Interviewer: The target is a HigA2-like helix-turn-helix domain-containing protein from Glomeromycetes. The site spans several helices and loops, including its N-terminal stretch.

Target sequence: MEKVIKRMTRPGYRRINQGLLPNATTEEKLKYQLCQNISRHTRENNLAEKELGKKLGIDQVKVEYILFAHINKLILGELVAYVDNLHIPLEIKISSQDGRPETTPHRTH

Starting 64-residue minibinder: PSEAEIKEALSIIERAIRLAEENNLPEEVRKRIKRGYRIIKEGHIGPMYFILDQIEEMLEAYAQ

A model of the two together, with the target as the first chain:
Amino acid sequence: MEKVIKRMTRPGYRRINQGLLPNATTEEKLKYQLCQNISRHTRENNLAEKELGKKLGIDQVKVEYILFAHINKLILGELVAYVDNLHIPLEIKISSQDGRPETTPHRTH
Amino acid sequence: PSEAEIKEALSIIERAIRLAEENNLPEEVRKRIKRGYRIIKEGHIGPMYFILDQIEEMLEAYAQ
């Protein structure tokens, strides 16, 4: 498994697609990140897909959309509500082009 | 993503499926890996890198 993992983490592999698409909107990038946070939470807590659906009050179709980042089928506001419901720590940083560099002291993705 | 990138991703996931089975990873993990493969194979390439990243994390968690 280690060899597959190492190849998958090649810098060129990830840098080609720093999100869904090179022209993804901020909304699309946020949805992607929230889906990633929820998916990671379920793995870290051994939360089965059925249990996630019951916990969030959603059906298995919506659970699949979240766990596999079908962001075109998801609303940003509902993803934020799911993150809150799961008590996942969320830090949102808004960077601007006002000459202030983006800071990452709190580990942004 | 290019056709070559898609083919490489499918190949990686096929190997991840076999490794998960050979190492008796939990059924939920094996189901998620297989479902990710099907999503990409069915032409839903938008989530491709999300799926690969998720599989990588799952393999790391059980690879020790």

What kind of evidence is there?

Designer: Every structure and binding outcome here is a computational prediction, and none comes from an assay.

Interviewer: The first binder variant combines p.Val29Ile, p.Asp53Asn and p.Gln54Glu. What happens?

Designer: The starting design has no reliable placement, so the old contacts are unknown. Predicted binding is improved, and this becomes the working design. On helix 2, Ile29 rests against target Arg43. On helix 3, Asn53 meets target Asn17, while Glu54 hydrogen-bonds to target Ser39 and forms a salt bridge with Arg43. That charge pairing may anchor the binder, though no change is isolated.

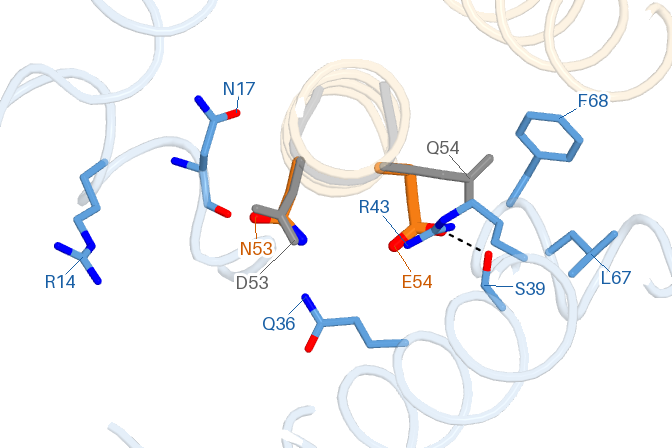
Changes p.Gln54Glu and p.Asp53Asn, with old side chains gray, new ones orange, and target residues including Asn17, Ser39 and Arg43 blue. In every panel, a dashed line is a polar contact in that particular model; the text follows the consensus of the predictions, so the two can differ.

Interviewer: What about p.Phe50Ile with p.Glu54Gln?

Designer: Phe50, on helix 3, sits among target Tyr32, Cys35, Gln36, Phe68 and Ala69, and Glu54 holds target Ser39 and Arg43. Predicted affinity falls sharply, leaving no dependable binding mode. Isoleucine probably underfills the aromatic pocket, and glutamine cannot form the salt bridge.

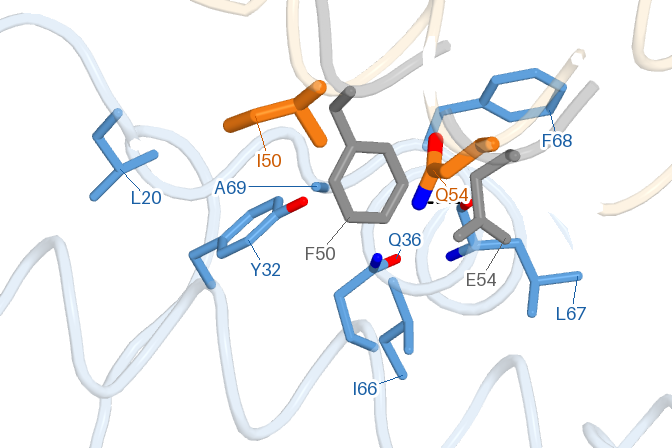
Changes p.Phe50Ile and p.Glu54Gln, with target Tyr32, Gln36 and Phe68.

Interviewer: And p.Leu52Tyr, p.Glu56Leu and p.Met58Glu, all on helix 3?

Designer: The old residues touch target Tyr13, Met8 and Arg43, respectively. The predicted effect is strongly negative, and the binder's placement becomes uncertain. Added bulk or relocated charge could be responsible.

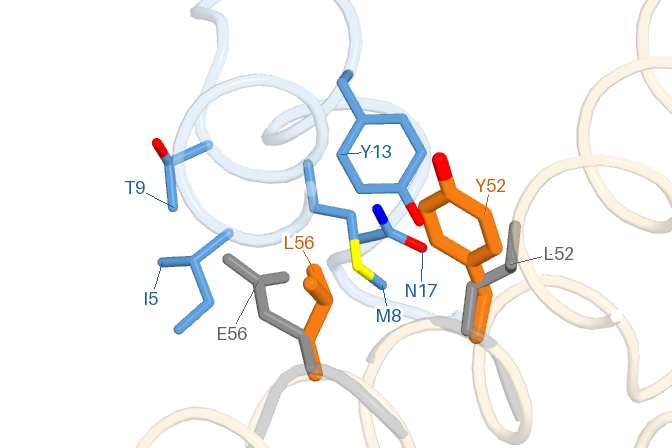
Changes p.Glu56Leu and p.Leu52Tyr overlaid on the earlier pose, with target Met8 and Tyr13.

Interviewer: How do p.Ile29Thr and p.Leu52Asn fare?

Designer: Ile29 lies against target Arg43, and Leu52 against target Tyr13. Predicted binding is greatly reduced, with no trustworthy complex. Both replacements are polar, which may undermine hydrophobic packing.

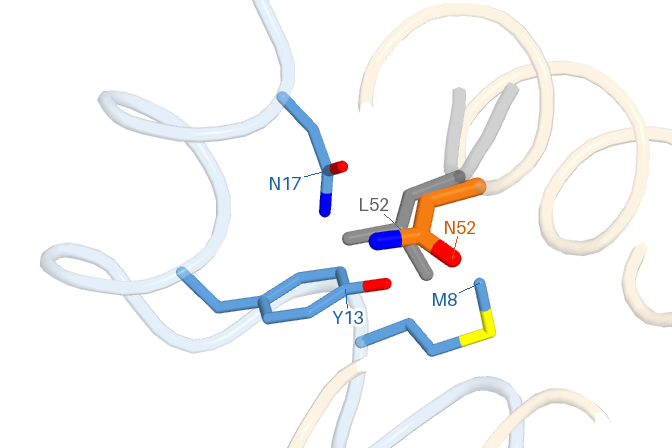
Change p.Leu52Asn overlaid on the earlier pose, with target Met8, Tyr13 and Asn17.

Interviewer: What follows from p.Glu8Gln and p.Glu28Leu?

Designer: Glu8, on helix 1, has no stable target partner. Glu28, on helix 2, touches target Ala48 and hydrogen-bonds to the backbone of target Glu49, close to its negative side chain. Predicted affinity rises, and both changes are kept. Gln8 stays free, while Leu28 meets target Asn46. Binder Arg32 and Tyr49 gain packing on target Leu67 and Leu21, although binder Arg32 and Arg35 lose salt bridges to target Glu49. Relief of charge repulsion may contribute.

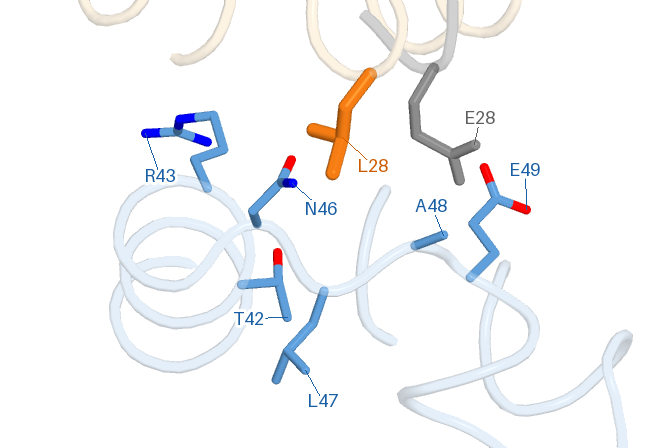
Change p.Glu28Leu, with target Asn46, Ala48 and Glu49.

Interviewer: What of p.Ser11Glu with p.Arg38Glu?

Designer: These positions, on helices 1 and 2, make no lasting target contact. The predicted effect is positive, so both changes join the working design. Neither glutamate engages the target, but binder Pro47, Phe50 and Glu60 gain contacts with target His70, Leu67 and Val4, while some other packing is lost. The contacts offer no direct explanation; a more negative binder may suit this arginine-rich site.

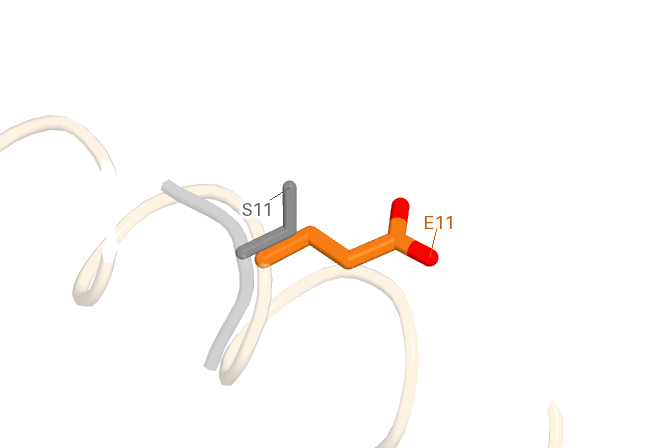
Change p.Ser11Glu, with no target residue near enough to draw.

Interviewer: And p.Leu28Trp with p.Arg35Lys?

Designer: Leu28 touches target Asn46, while Arg35 pairs with target Glu64 and leans on Phe68. Predicted affinity falls steeply. Trp28 reaches target Arg43, Asn46 and Ala48, and Lys35 keeps both partners, but binder Ile29 and Arg32 lose their packing on target Arg43 and Leu67. The large ring may displace its neighbours on helix 2.

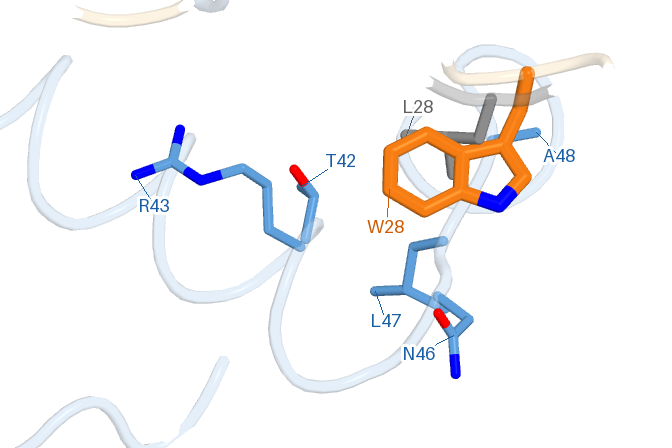
Change p.Leu28Trp, with target Arg43, Asn46 and Ala48.

Interviewer: What do p.Leu52Phe and p.Ala63Tyr do?

Designer: Leu52 contacts target Met8 and Tyr13, and Ala63, near the binder's end, grazes target Met1. Predicted binding is much reduced, and no clear arrangement emerges. An aromatic ring may fit poorly at position 52, though Tyr63 could also matter.

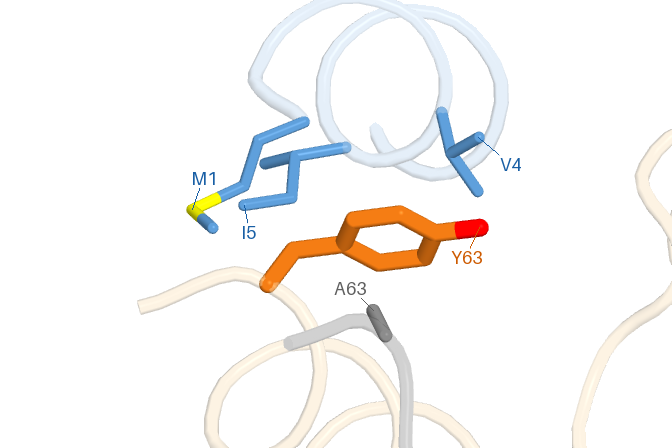
Change p.Ala63Tyr, with target Met1, Val4 and Ile5.

Interviewer: How about p.Ala16Tyr and p.Leu25Val?

Designer: Ala16, on helix 1, brushes target Ile5, and loop residue Leu25 rests on target Met1. The predicted effect is heavily negative. Tyr16 only skims target Ile5 and Met8, Val25 loses contact, and binder Ile29 leaves target Arg43. Valine seems too short, and tyrosine adds little in return.

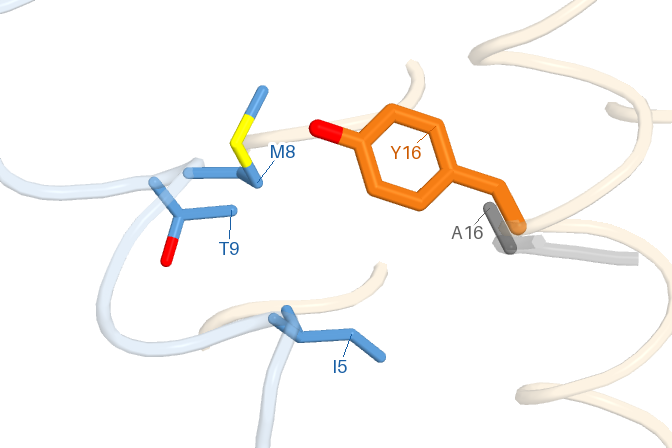
Change p.Ala16Tyr, with target Ile5, Met8 and Thr9.

Interviewer: What happens with p.Glu56Gln and p.Met58Tyr?

Designer: In the working design, Glu56 forms salt bridges with target Arg7 and Arg14 and touches Val4 and Met8. Met58 lies along target Arg43. Predicted affinity falls. The binder shifts, with Gln56 against target Met8 and Thr9, and Tyr58 still on target Arg43. Losing the charge pairs is a plausible cause.

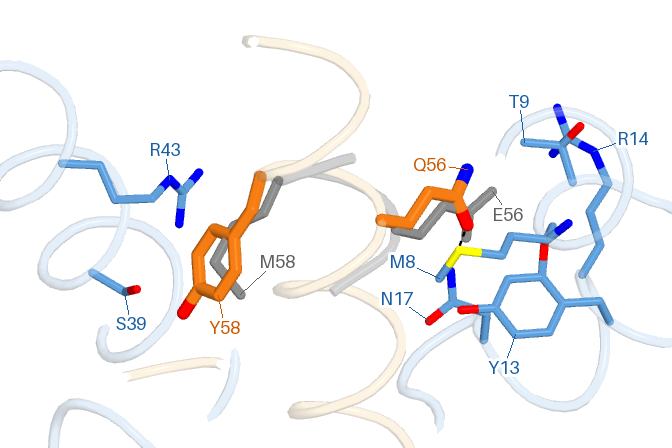
Changes p.Glu56Gln and p.Met58Tyr, with target Met8, Thr9, Arg14 and Arg43.

Interviewer: And the variant with p.Ile51Val and p.Leu52Ala?

Designer: Ile51 meets target Phe68, and Leu52 meets target Met8 and Tyr13. There is a large fall in predicted affinity. Val51 retains its partner, but Ala52 no longer reaches the target, suggesting that leucine's length matters there.

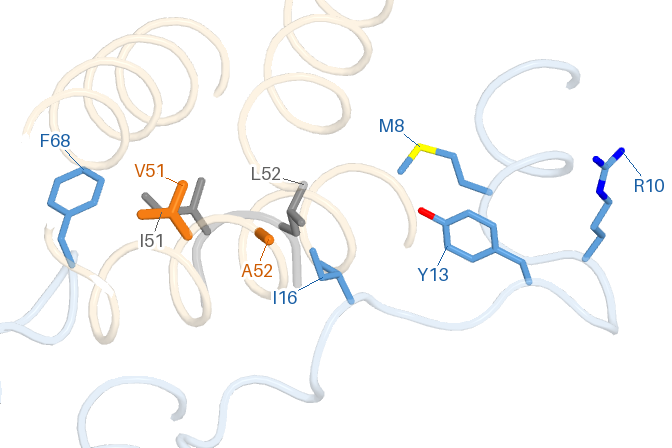
Changes p.Leu52Ala and p.Ile51Val, with target Met8, Tyr13 and Phe68.

Interviewer: What comes of p.Ile39Ser with p.Tyr49His?

Designer: Ile39, on helix 2, touches target Phe68. Tyr49, on helix 3, spreads across target Asn17, Gly19, Leu21 and Pro22. Predicted binding is severely reduced. Ser39 loses contact, and His49 sits by target Ile16 and Asn17, with a backbone hydrogen bond to the latter. That bond probably cannot replace the lost hydrophobic packing.

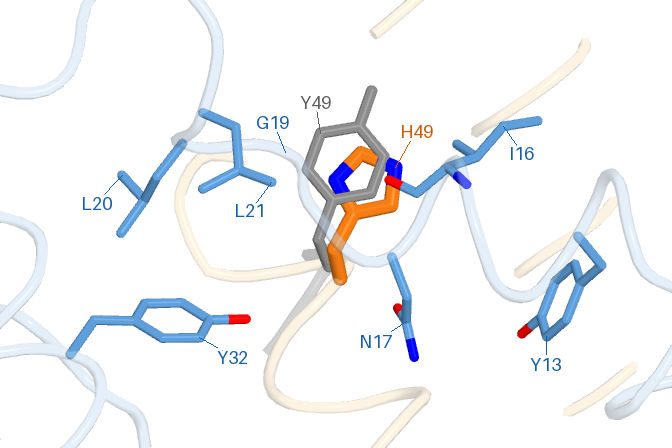
Change p.Tyr49His, with target Ile16, Asn17 and Leu21.

Interviewer: How does p.Leu25Phe with p.Asn53Trp compare?

Designer: Leu25 rests on target Met1, while Asn53 now lightly contacts target Gln18, Gly19 and Gln36. The predicted effect is very negative, with no credible docking. Either larger side chain might crowd the interface.

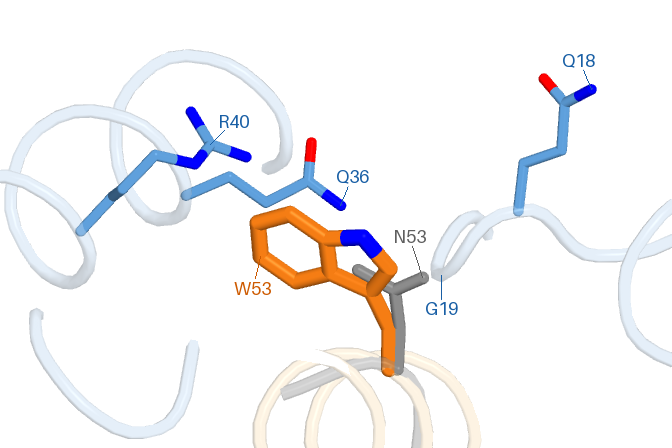
Change p.Asn53Trp overlaid on the earlier pose, with target Gln18, Gly19 and Gln36.

Interviewer: What about p.Glu54Tyr and p.Glu56Ile?

Designer: Glu54 pairs with target Arg43, and Glu56 with target Arg7 and Arg14. Predicted affinity falls a long way, and the binder's position is unresolved. Neither replacement is charged, which likely leaves those arginines poorly compensated.

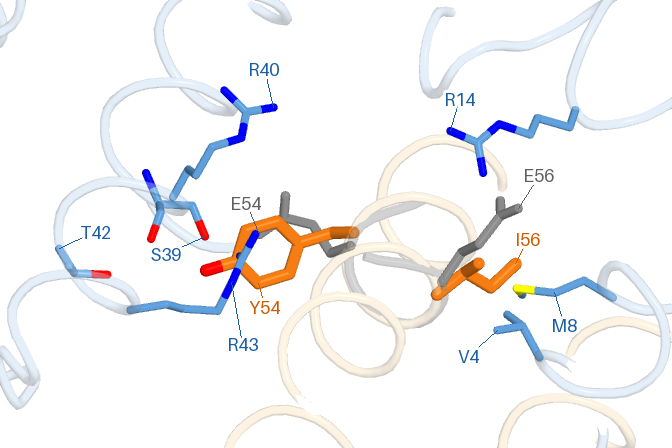
Changes p.Glu56Ile and p.Glu54Tyr overlaid on the earlier pose, with target Arg14, Ser39 and Arg43.

Interviewer: And p.Arg15Tyr with p.Leu59Val?

Designer: Arg15, on helix 1, forms a salt bridge with target Glu2 and touches Ile5. Leu59, on helix 3, contacts target Met1 and Ile5. Predicted binding is sharply reduced. Tyr15 meets target Val4, Val59 loses contact, and binder Leu25 leaves target Met1. Together the changes appear to loosen the hold on the target's N-terminus.

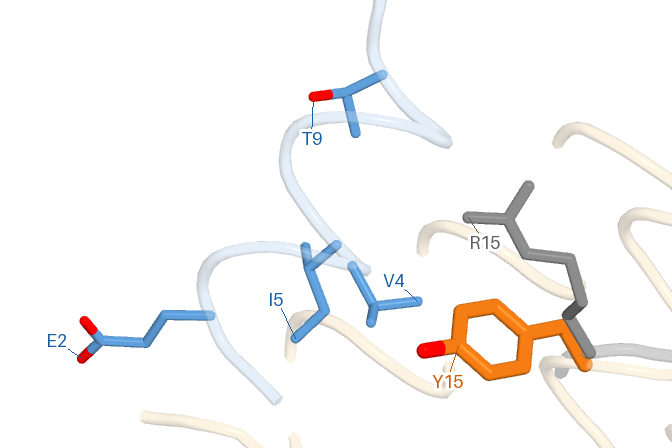
Change p.Arg15Tyr, with target Glu2, Val4 and Ile5.

Interviewer: What is predicted for p.Phe50Trp and p.Glu56Val?

Designer: Phe50 occupies its pocket, now including target Leu67, and Glu56 bridges target Arg7 and Arg14. The predicted effect is strongly negative, without a reliable complex. Tryptophan may be too large, and valine cannot pair with arginine.

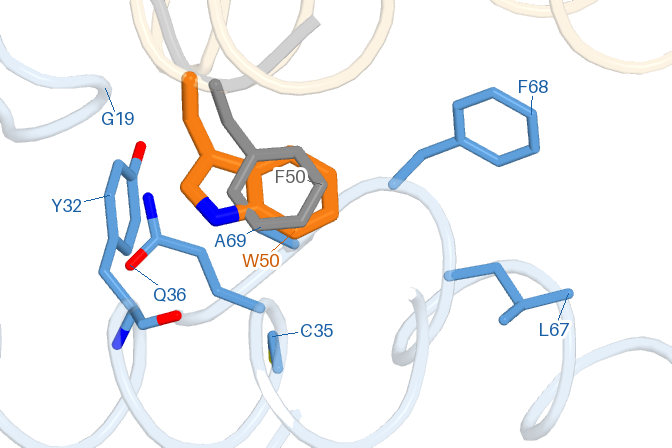
Change p.Phe50Trp overlaid on the earlier pose, with target Tyr32, Cys35 and Phe68.

Interviewer: How do p.Leu19Phe and p.Pro47Tyr fare?

Designer: Leu19, on helix 1, touches target Met1, Glu2 and Ile5. Pro47, early in helix 3, meets target His70. Predicted affinity falls greatly. Phe19 keeps target Met1 and Ile5, and Tyr47 contacts target Ala69 and His70. However, binder Arg15 loses its salt bridge, and binder Asn23 and Leu25 leave target Met1, so added bulk may disturb neighbouring contacts.

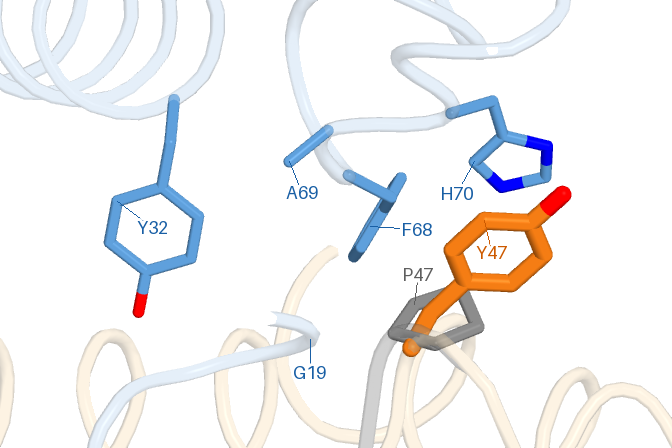
Change p.Pro47Tyr, with target Tyr32, Ala69 and His70.

Interviewer: Which design is best overall?

Designer: The working design carrying p.Glu8Gln, p.Ser11Glu, p.Glu28Leu, p.Val29Ile, p.Arg38Glu, p.Asp53Asn and p.Gln54Glu. Its predicted binding is greatly improved over the start, and its interface is modelled with confidence.

Its sequence: PSEAEIKQALEIIERAIRLAEENNLPELIRKRIKRGYEIIKEGHIGPMYFILNEIEEMLEAYAQ

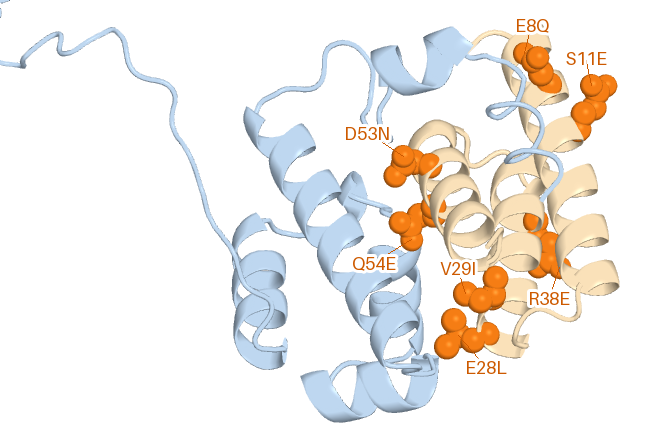
The whole final complex, with the target pale blue, the binder pale orange, and side chains that differ from the start as orange spheres.

Interviewer: What does this target want from a binder?

Designer: The predictions favor a closely fitted hydrophobic patch centred on helix 3: Phe50 in the pocket by target Tyr32 and Phe68, Ile39 and Ile51 on target Phe68, Tyr49 across the target's Leu21 loop, and Leu52 against target Met8 and Tyr13. Beside it they favor acidic side chains, with binder Glu54 and Glu57 facing target Arg43, Glu56 facing target Arg7 and Arg14, and Glu60 also facing target Arg7.

At the edges, they favor binder Arg15 opposite target Glu2, leucines at binder positions 19, 25 and 59 around the target's N-terminus, and aliphatic residues at 28 and 29. Extra negative charge away from the interface may help, though an acid near target Glu49 seems unwelcome.

They disfavor neutralizing the paired glutamates, shortening the contacting leucines, or introducing bulkier aromatic rings. Because every variant combines changes, each single-position preference remains an inference.